Editing a helical minibinder against a Blastopirellula protein

The starting design is a minibinder of 74 residues built on three helices, and it has no reliably predicted way of sitting on its target. That target is a carboxypeptidase regulatory-like domain-containing protein from Blastopirellula, possibly just one domain of it.

Target sequence: MALPCIALCFGCGANSGLANVSGTVTADGKPVTGGTITYIPSAEGKPGSGEVQADGTFTITTYKDGDGAVVGEGTISYTAPSVEIPEDLQPGQPLPSSPYSGLKPSDPKVSIQSGKNTLTVELVK

Starting binder sequence: SNSSSRFKRRIRRFMERLRRRAPEIEQVVEYYKAKFMSADSRRERRRIARKLAKLLRRFGLGEFVEELEEIIRD

Computed backbone of the complex, before any changes:
């Protein structure tokens, strides 16, 4: 005699695996050529990240070698490349520029599906 | 929460005040904020703070140096 007590939990079908995530980053219609994209799952999962290449492309790694990101809903963020400030910077001297400082994704919410995911990331002030 | 978390909150607040007072050095603010967030020791925090303090004095923002030193001392 089997007495299964199965409770159907609507929305509990979370995917635990990784899926490939790559994409491009633009600001004001031009490729962003540096910095870091970070993916943070909304549910459980380790965040992923990828460096933005000189051509504006990135690939997300969570554990190793471009293995992708945790499937599901999440958010993305952008970190501009560090620019070293000279210790002897003088008032009126042009500041070393990070052209991407202060930029953030216009729509940070993303949904990662099984298979390949190609993101188009637009950064705005 | 712990002392590292309190330090990071105080530095963020300090840097935001500095940014509002001197928007022309926003890049300096972002740089030093990142340096403080990645610092792993009190000695490193003090080293970073000494560099920022020298810059603030040079830029006529010496009123912020005392507040910075209070945050680092704690």
């Amino acid at each position: 005699m089997a007495l299964p007590c199965i409770a159907l939990c609507f929305g509990c079908g979370a995917n635990s695996g990784l899926a490939n995530v790559s994409g491009t980053v633009t600001a004001d219609g031009k490729p962003v050529t540096g910095g870091t994209i970070t993916y943070i799952p909304s549910a459980e999962g380790k965040p992923g990240s990828g460096e933005v290449q000189a051509d504006g492309t990135f690939t997300i790694t969570t554990y190793k070698d471009g293995d992708g990101a945790v499937v599901g809903e999440g958010t993305i963020s952008y970190t501009a490349p560090s620019v070293e400030i000279p210790e002897d910077l003088q008032p009126g001297q042009p500041l070393p520029s990070s052209p991407y400082s202060g930029l953030k994704p216009s729509d940070p919410k993303v949904s990662i599906q099984s298979g390949k995911n190609t993101l188009t990331v637009e950064l705005v002030k | 929460s712990n002392s590292s978390s309190r330090f990071k909150r105080r530095i963020r607040r300090f840097m935001e005040r500095l940014r509002r007072r001197a928007p022309e050095i926003e890049q300096v603010v972002e740089y030093y904020k990142a340096k403080f967030m990645s610092a792993d020791s009190r000695r490193e925090r003090r080293r970073i703070a000494r560099k920022l303090a020298k810059l603030l004095r040079r830029f006529g923002l010496g009123e912020f140096v005392e507040e910075l030193e209070e945050i680092i001392r704690d």

However believable they look, all structures and binding effects here are computed predictions rather than measurements. Each trial edits the template, meaning the best design so far, and is compared with it. Edited residues always belong to the binder.

What does Gln27Tyr/Tyr31Phe do in the second helix? Prediction: the variant scores below the template. Both positions now carry aromatic rings, but neither design settles convincingly on the target, so contacts cannot explain the drop.

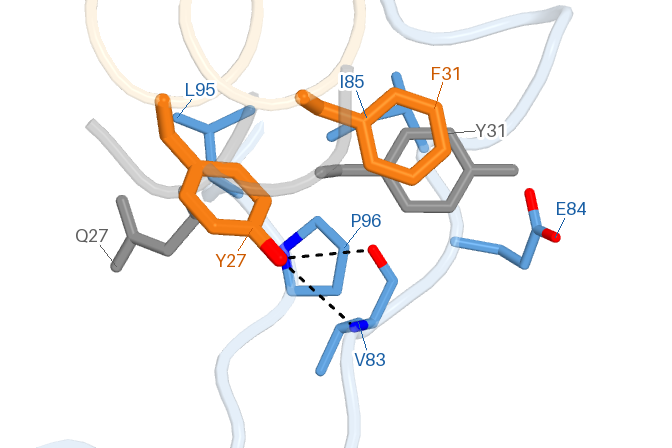
Gln27Tyr/Tyr31Phe near target Val83, Glu84, Ile85, Leu95 and Pro96, with old side chains in gray, new ones in orange and target residues in blue. These views use one predicted model apiece and draw its polar contacts as dashes; the text follows the consensus of the predictions, so the two can differ.

How does Tyr31Ile fare alone? Prediction: it is a poorer predicted binder. A branched aliphatic side chain replaces the ring and its hydroxyl, and the placement remains uncertain. Both replacements of Tyr31 come with a loss, though only this trial isolates the position.

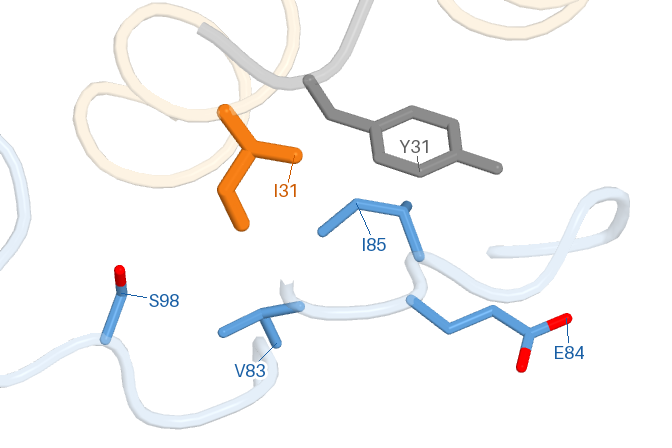
Tyr31Ile with target Val83, Glu84, Ile85 and Ser98.

What about Glu24Tyr, in the loop before the second helix? Prediction: the edit is tolerated, scoring about level with the template. Trading a charge for a ring leaves the binding position unresolved, and the starting design remains the template.

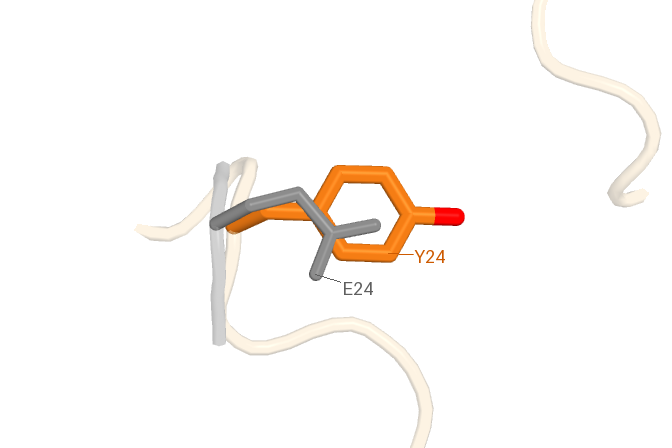
Glu24Tyr, with no target residue close enough to draw.

What happens when Glu26Asp/Glu30Asp shortens two acidic side chains on the second helix? Prediction: the variant scores far above the template. A well-defined complex appears, in which both aspartates hydrogen-bond to target Ser101 and Asp30 also rests against it. Aspartate keeps the charge of glutamate with less flexibility, which may suit a small hydroxyl partner at close range. The credit cannot be split between the edits, and both enter the template.

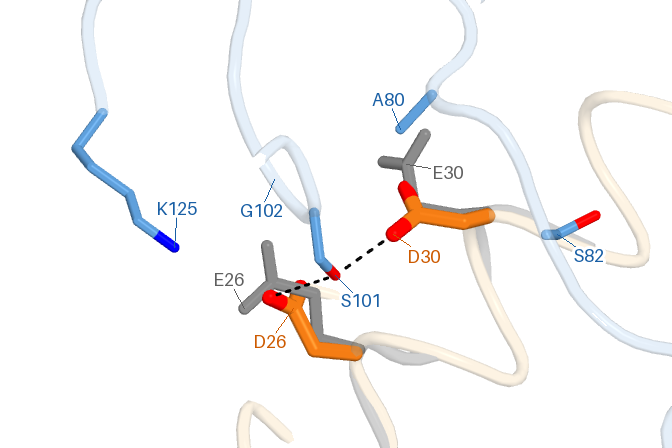
Glu26Asp/Glu30Asp near target Ala80, Ser82, Ser101 and Gly102, with the old binder overlaid on the new pose.

What is the effect of Lys8Phe/Phe59Asn? Prediction: the pair is strongly damaging. In the template, Lys8 on the first helix lies against target Ile40 and Pro47, while Phe59 on the third covers target Leu89, Gln90 and Pro91. The variant has no dependable placement. Small, polar asparagine may be a poor cover for leucine and proline, but the rigid ring at position 8 could also be responsible.

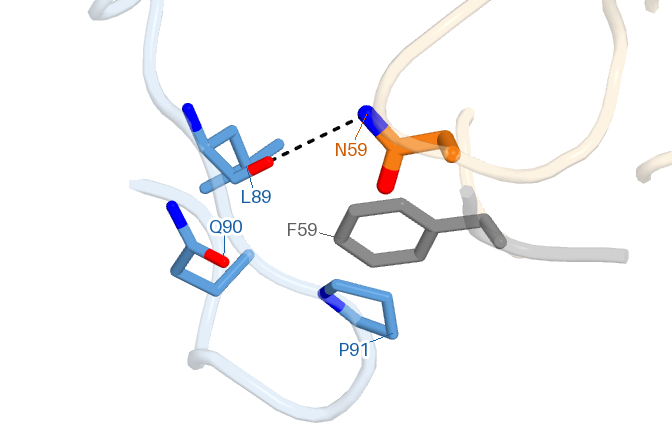
Phe59Asn with target Leu89, Gln90 and Pro91.

Where does Ser1Thr/Val28Arg lead? Prediction: predicted binding is much weaker. Ser1, at the binder's tip, only grazes target Gly45 and Lys46, whereas Val28 on the second helix nestles against target Ile85 and Leu95. After the edits, the complex is no longer well defined. A long, charged arginine in that hydrophobic spot is the likelier cause, although it is not tested alone.

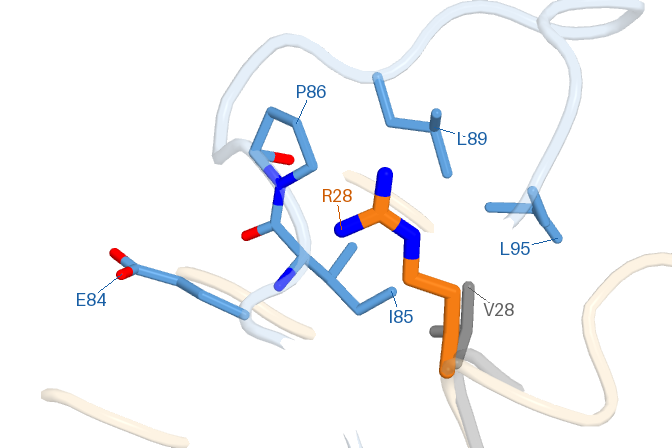
Val28Arg overlaid on the template's pose, near target Ile85, Pro86, Leu89 and Leu95.

How does the design respond to Ser5Lys/Lys33Arg? Prediction: it scores far below the template. Ser5 on the first helix hydrogen-bonds to the backbone of target Gly45 and touches Pro47. Lys33 on the second helix hydrogen-bonds to target Ser77 and the backbone of Tyr78. With larger side chains at both positions, the placement becomes uncertain. Lysine may crowd the target loop, or arginine's broad tip may not fit where an amino group does.

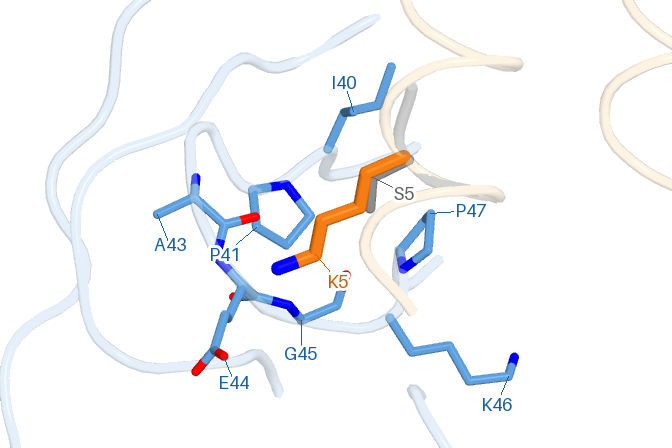
Ser5Lys overlaid on the template's pose, near target Ile40, Pro41, Gly45, Lys46 and Pro47.

What does Ser4Glu bring to the first helix? Prediction: the edit is advantageous. Serine just brushes target Pro47, while glutamate lies along that proline and forms a salt bridge with target Lys46. Its added reach and complementary charge probably explain the gain. Glu4 joins the template.

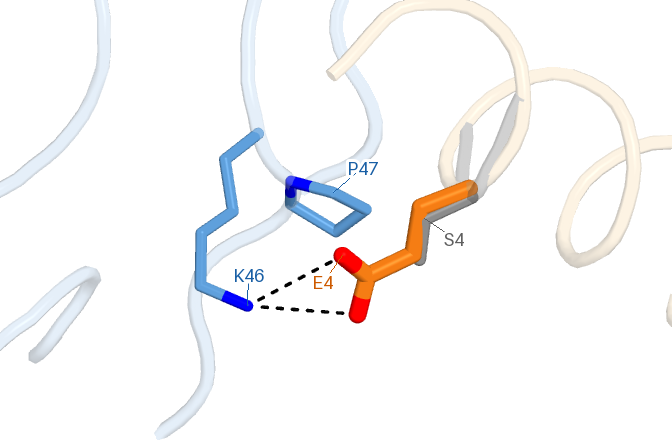
Ser4Glu with target Lys46 and Pro47.

What follows from exchanging one aromatic residue for another with Phe59Trp? Prediction: the variant is a much poorer predicted binder. Phenylalanine fits against target Leu89, Gln90 and Pro91, but with tryptophan no reliable complex emerges. Aromatic character is evidently not enough, and the site may depend on the size and shape of the ring.

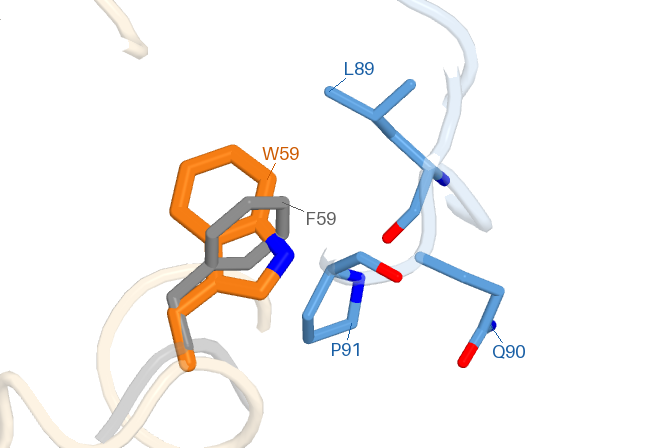
Phe59Trp overlaid on the template's pose, with target Leu89, Gln90 and Pro91.

And Arg58Phe, one residue earlier on the third helix? Prediction: it greatly diminishes binding. Arg58 hydrogen-bonds to the backbone of target Glu87 and Leu89 and lies against Asp88, Gln90 and Pro91. Phenylalanine cannot donate side-chain hydrogen bonds and has no positive charge to offer this acidic loop, which plausibly explains why the variant finds no settled position.

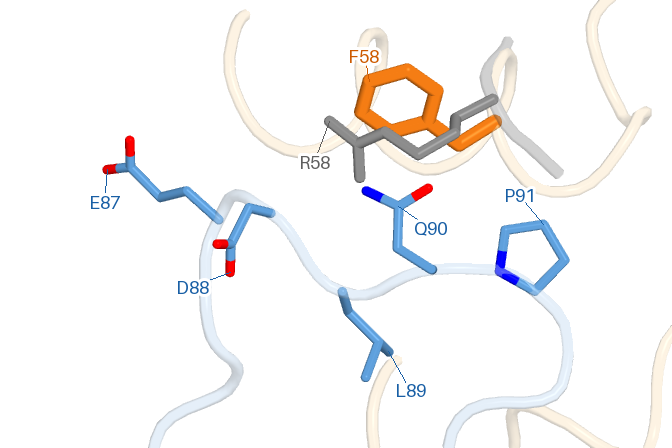
Arg58Phe overlaid on the template's pose, with the target loop from Glu87 to Pro91.

What comes of Ser1Trp/Ser5Ala? Prediction: the variant scores above the template. Trp1 gives up the serine's faint touch on target Gly45 and Lys46 and makes no lasting contact. Ala5 loses the hydrogen bond to Gly45 but stays against target Pro47. These contacts do not explain the gain. Alanine's preference for helices may help, though neither edit is isolated. Both are carried forward.

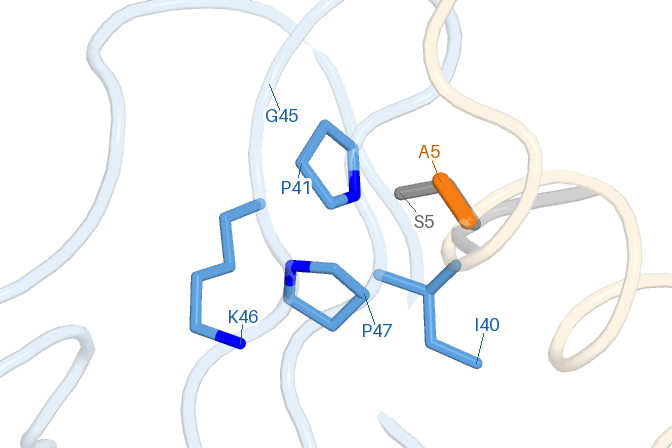
Ser5Ala with target Ile40, Pro41, Gly45, Lys46 and Pro47.

How does Asn2Arg/Ala5Met change matters? Prediction: predicted binding is far weaker. Asn2, in the binder's opening loop, hydrogen-bonds to the backbone of target Gly45, whereas Arg2 finds no consistent partner. Met5 reaches beyond target Pro47 to Ile40, Pro41, Ala43 and Glu44, and Trp1 now meets Gly45. Further along the helix, however, binder Arg9 loses its packing against target Ile40, and binder Arg12 leaves target Ser77. The larger methionine may prop the helix away from the strands, though Arg2 could share the blame.

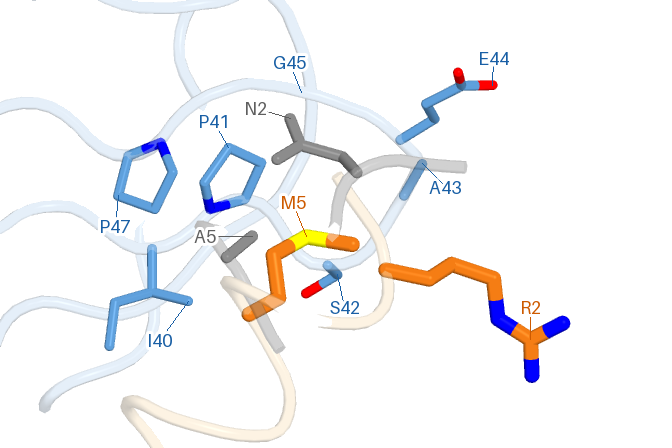
Asn2Arg/Ala5Met with target Ile40, Pro41, Ala43, Glu44, Gly45 and Pro47.

What does Arg12Trp do on the first helix? Prediction: it is heavily damaging. Tryptophan lies against target Thr75 and Ser77, just as arginine does, but binder Lys33 loses its hydrogen bond to Ser77. The stiff, bulky ring may disturb this neighbouring interaction, so an edit needs judging beyond its own contacts.

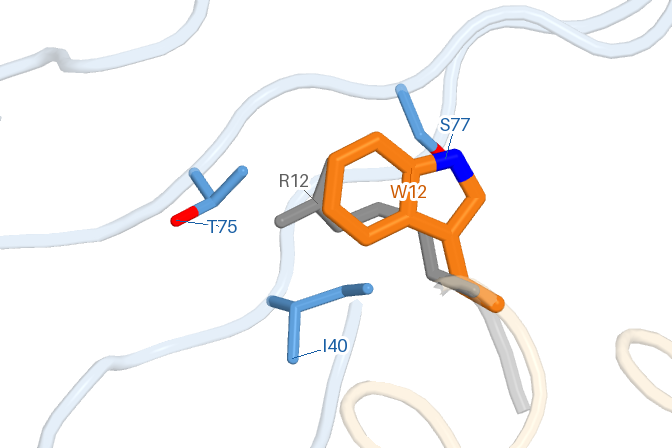
Arg12Trp with target Ile40, Thr75 and Ser77.

What about Asn2Ile? Prediction: it is tolerated, with essentially no change. The hydrogen bond to the backbone of target Gly45 gives way to contact with target Glu44. That bond therefore looks dispensable, and its loss alone is unlikely to explain the Asn2Arg/Ala5Met result. The template keeps Asn2.

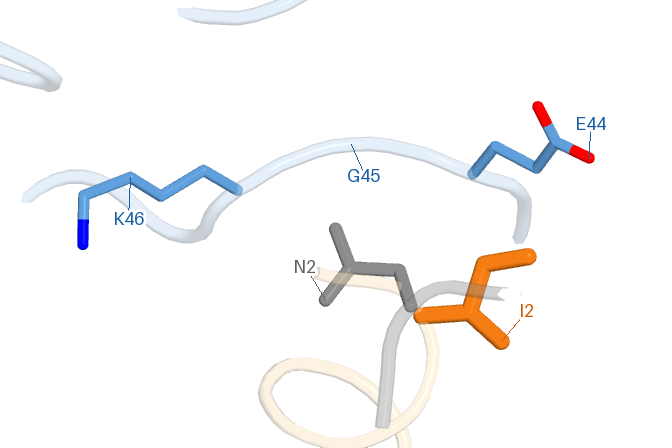
Asn2Ile with target Glu44, Gly45 and Lys46.

How does Glu4Trp/Asp30His perform? Prediction: the variant scores far below the template. The edits replace the glutamate that pairs with target Lys46 and lines Pro47, along with the aspartate that hydrogen-bonds to target Ser101. The binder can no longer be placed with confidence. Rings may be poor substitutes for carboxylates at these sites, but their separate costs are unknown.

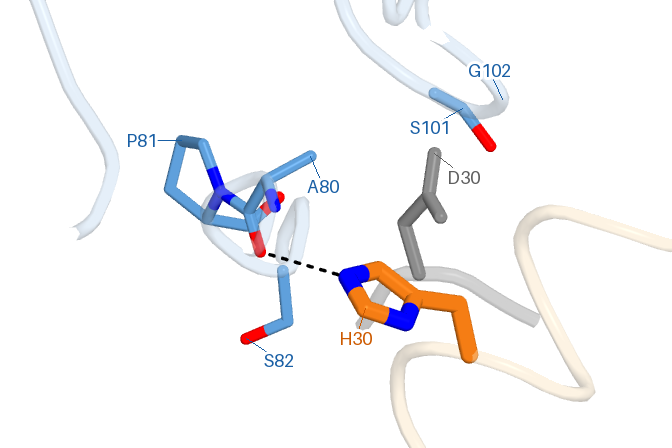
Asp30His with target Ala80, Pro81, Ser82, Ser101 and Gly102.

What is the result of Phe59Thr? Prediction: it sharply diminishes binding. Threonine is short and partly polar, probably unable to cover target Leu89, Gln90 and Pro91 as phenylalanine does, and the complex loses its definition. Taken with the tryptophan and asparagine variants, this suggests a site that needs a closely matched hydrophobic shape.

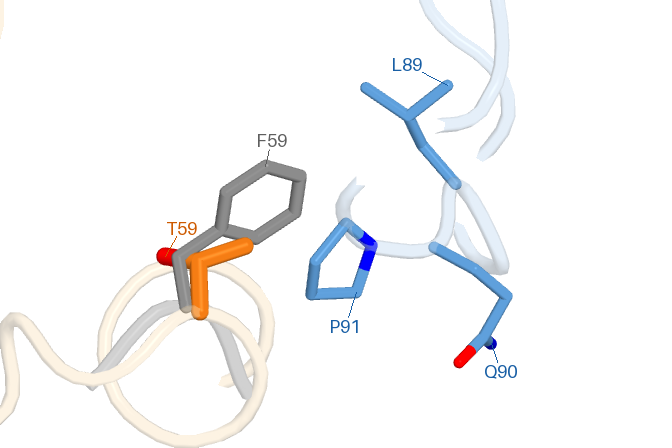
Phe59Thr overlaid on the template's pose, with target Leu89, Gln90 and Pro91.

What happens with Arg9Leu on the first helix? Prediction: the edit boosts binding. Arginine touches target Ile40 and hydrogen-bonds to the backbone of Pro41 and Ser42. Leucine forgoes those bonds but lies against both Ile40 and Thr75, while binder Ala5 gains contact with target Pro41. A compact hydrophobic side chain seems to seat the helix better on these strands, outweighing the lost bonds. Leu9 goes into the template.

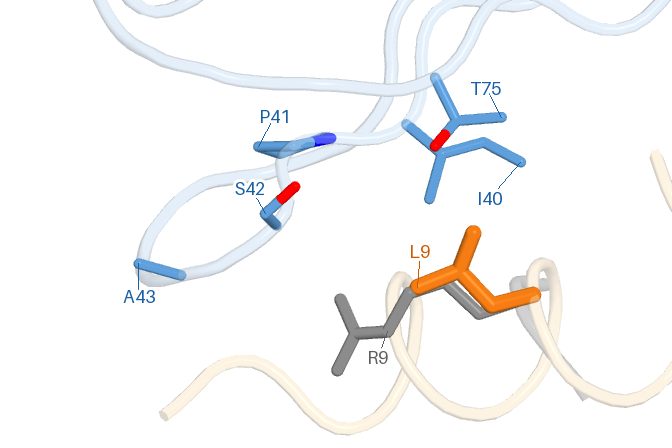
Arg9Leu with target Ile40, Pro41, Ser42, Ala43 and Thr75.

How does Met15Arg fare, further along the same helix? Prediction: it is a far poorer predicted binder. Met15 has no persistent contact with the target, yet with arginine the placement becomes unreliable. No lost contact accounts for this. Methionine may support the binder's own fold, or another positive charge may be unwelcome in an arginine-rich helix.

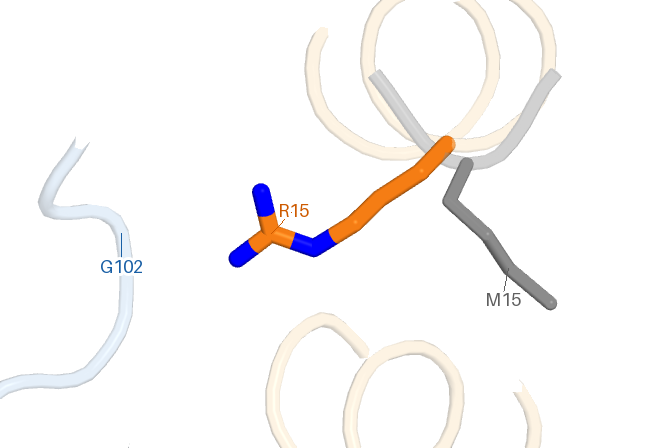
Met15Arg overlaid on the template's pose, near target Gly102.

What does Asp26Ala do on the second helix? Prediction: predicted binding is much weaker. By this stage Asp26 only skims target Ser101, but the alanine variant has no well-supported position on the target. So faint a contact hardly explains the loss. The carboxylate may also steady the start of its helix or balance nearby positive charges.

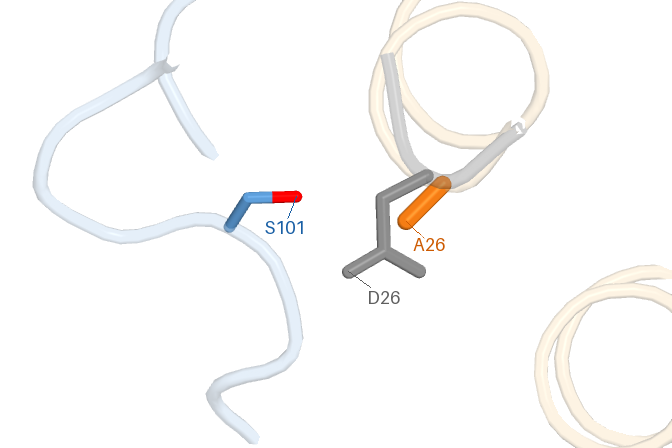
Asp26Ala overlaid on the template's pose, with target Ser101.

The best design overall is the template produced by Arg9Leu, carrying Ser1Trp/Ser4Glu/Ser5Ala/Arg9Leu/Glu26Asp/Glu30Asp. It scores far above the starting design and has a confidently predicted interface.

Final binder sequence: WNSEARFKLRIRRFMERLRRRAPEIDQVVDYYKAKFMSADSRRERRRIARKLAKLLRRFGLGEFVEELEEIIRD

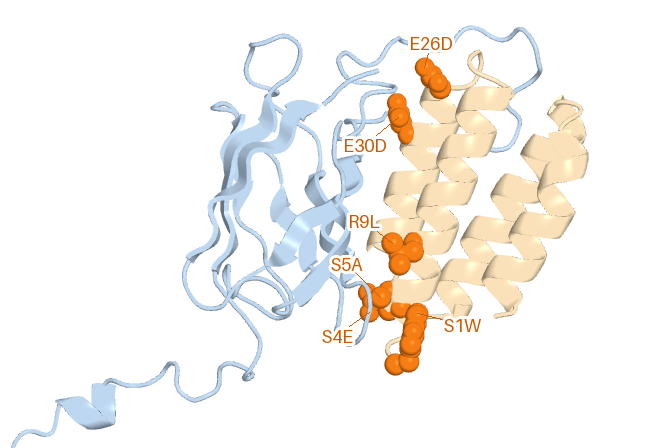
The whole final complex, with the target in pale blue, the binder in pale orange and side chains that differ from the start as orange spheres.

For this target, the predictions favor a binder that engages with all three helices. On the first, they favor an acidic residue at position 4 to meet target Lys46, a small one at 5 against Pro41 and Pro47, and leucine at 9 against Ile40 and Thr75. Binder Lys8 and Arg12 contribute packing on the same target surface, and Arg19 hydrogen-bonds to target Ser101.

On the second helix, they favor short acidic side chains at 26 and 30 near target Ser101, with Asp30 holding the hydrogen bond. Binder Lys33 bonds to target Ser77 and the Tyr78 backbone, while binder Gln27, Val28 and Tyr31 together cover target Val83 to Ile85, Leu95 and Pro96.

On the third helix, they favor arginine at 58 to donate hydrogen bonds to the backbone of the target's Glu87 to Pro91 loop, and phenylalanine at 59 to fit against it. Binder Lys51 adds a salt bridge to target Glu87, and Leu55 touches target Leu89.

The predictions disfavor tryptophan at 12, phenylalanine at 58, and both larger and smaller, more polar replacements at 59. Paired edits also caution, less firmly, against long side chains at 5 and a charge at 28. Positions 1, 2 and 24 appear more forgiving, but Met15 and Asp26 are best kept, even though they make little or no contact with the target.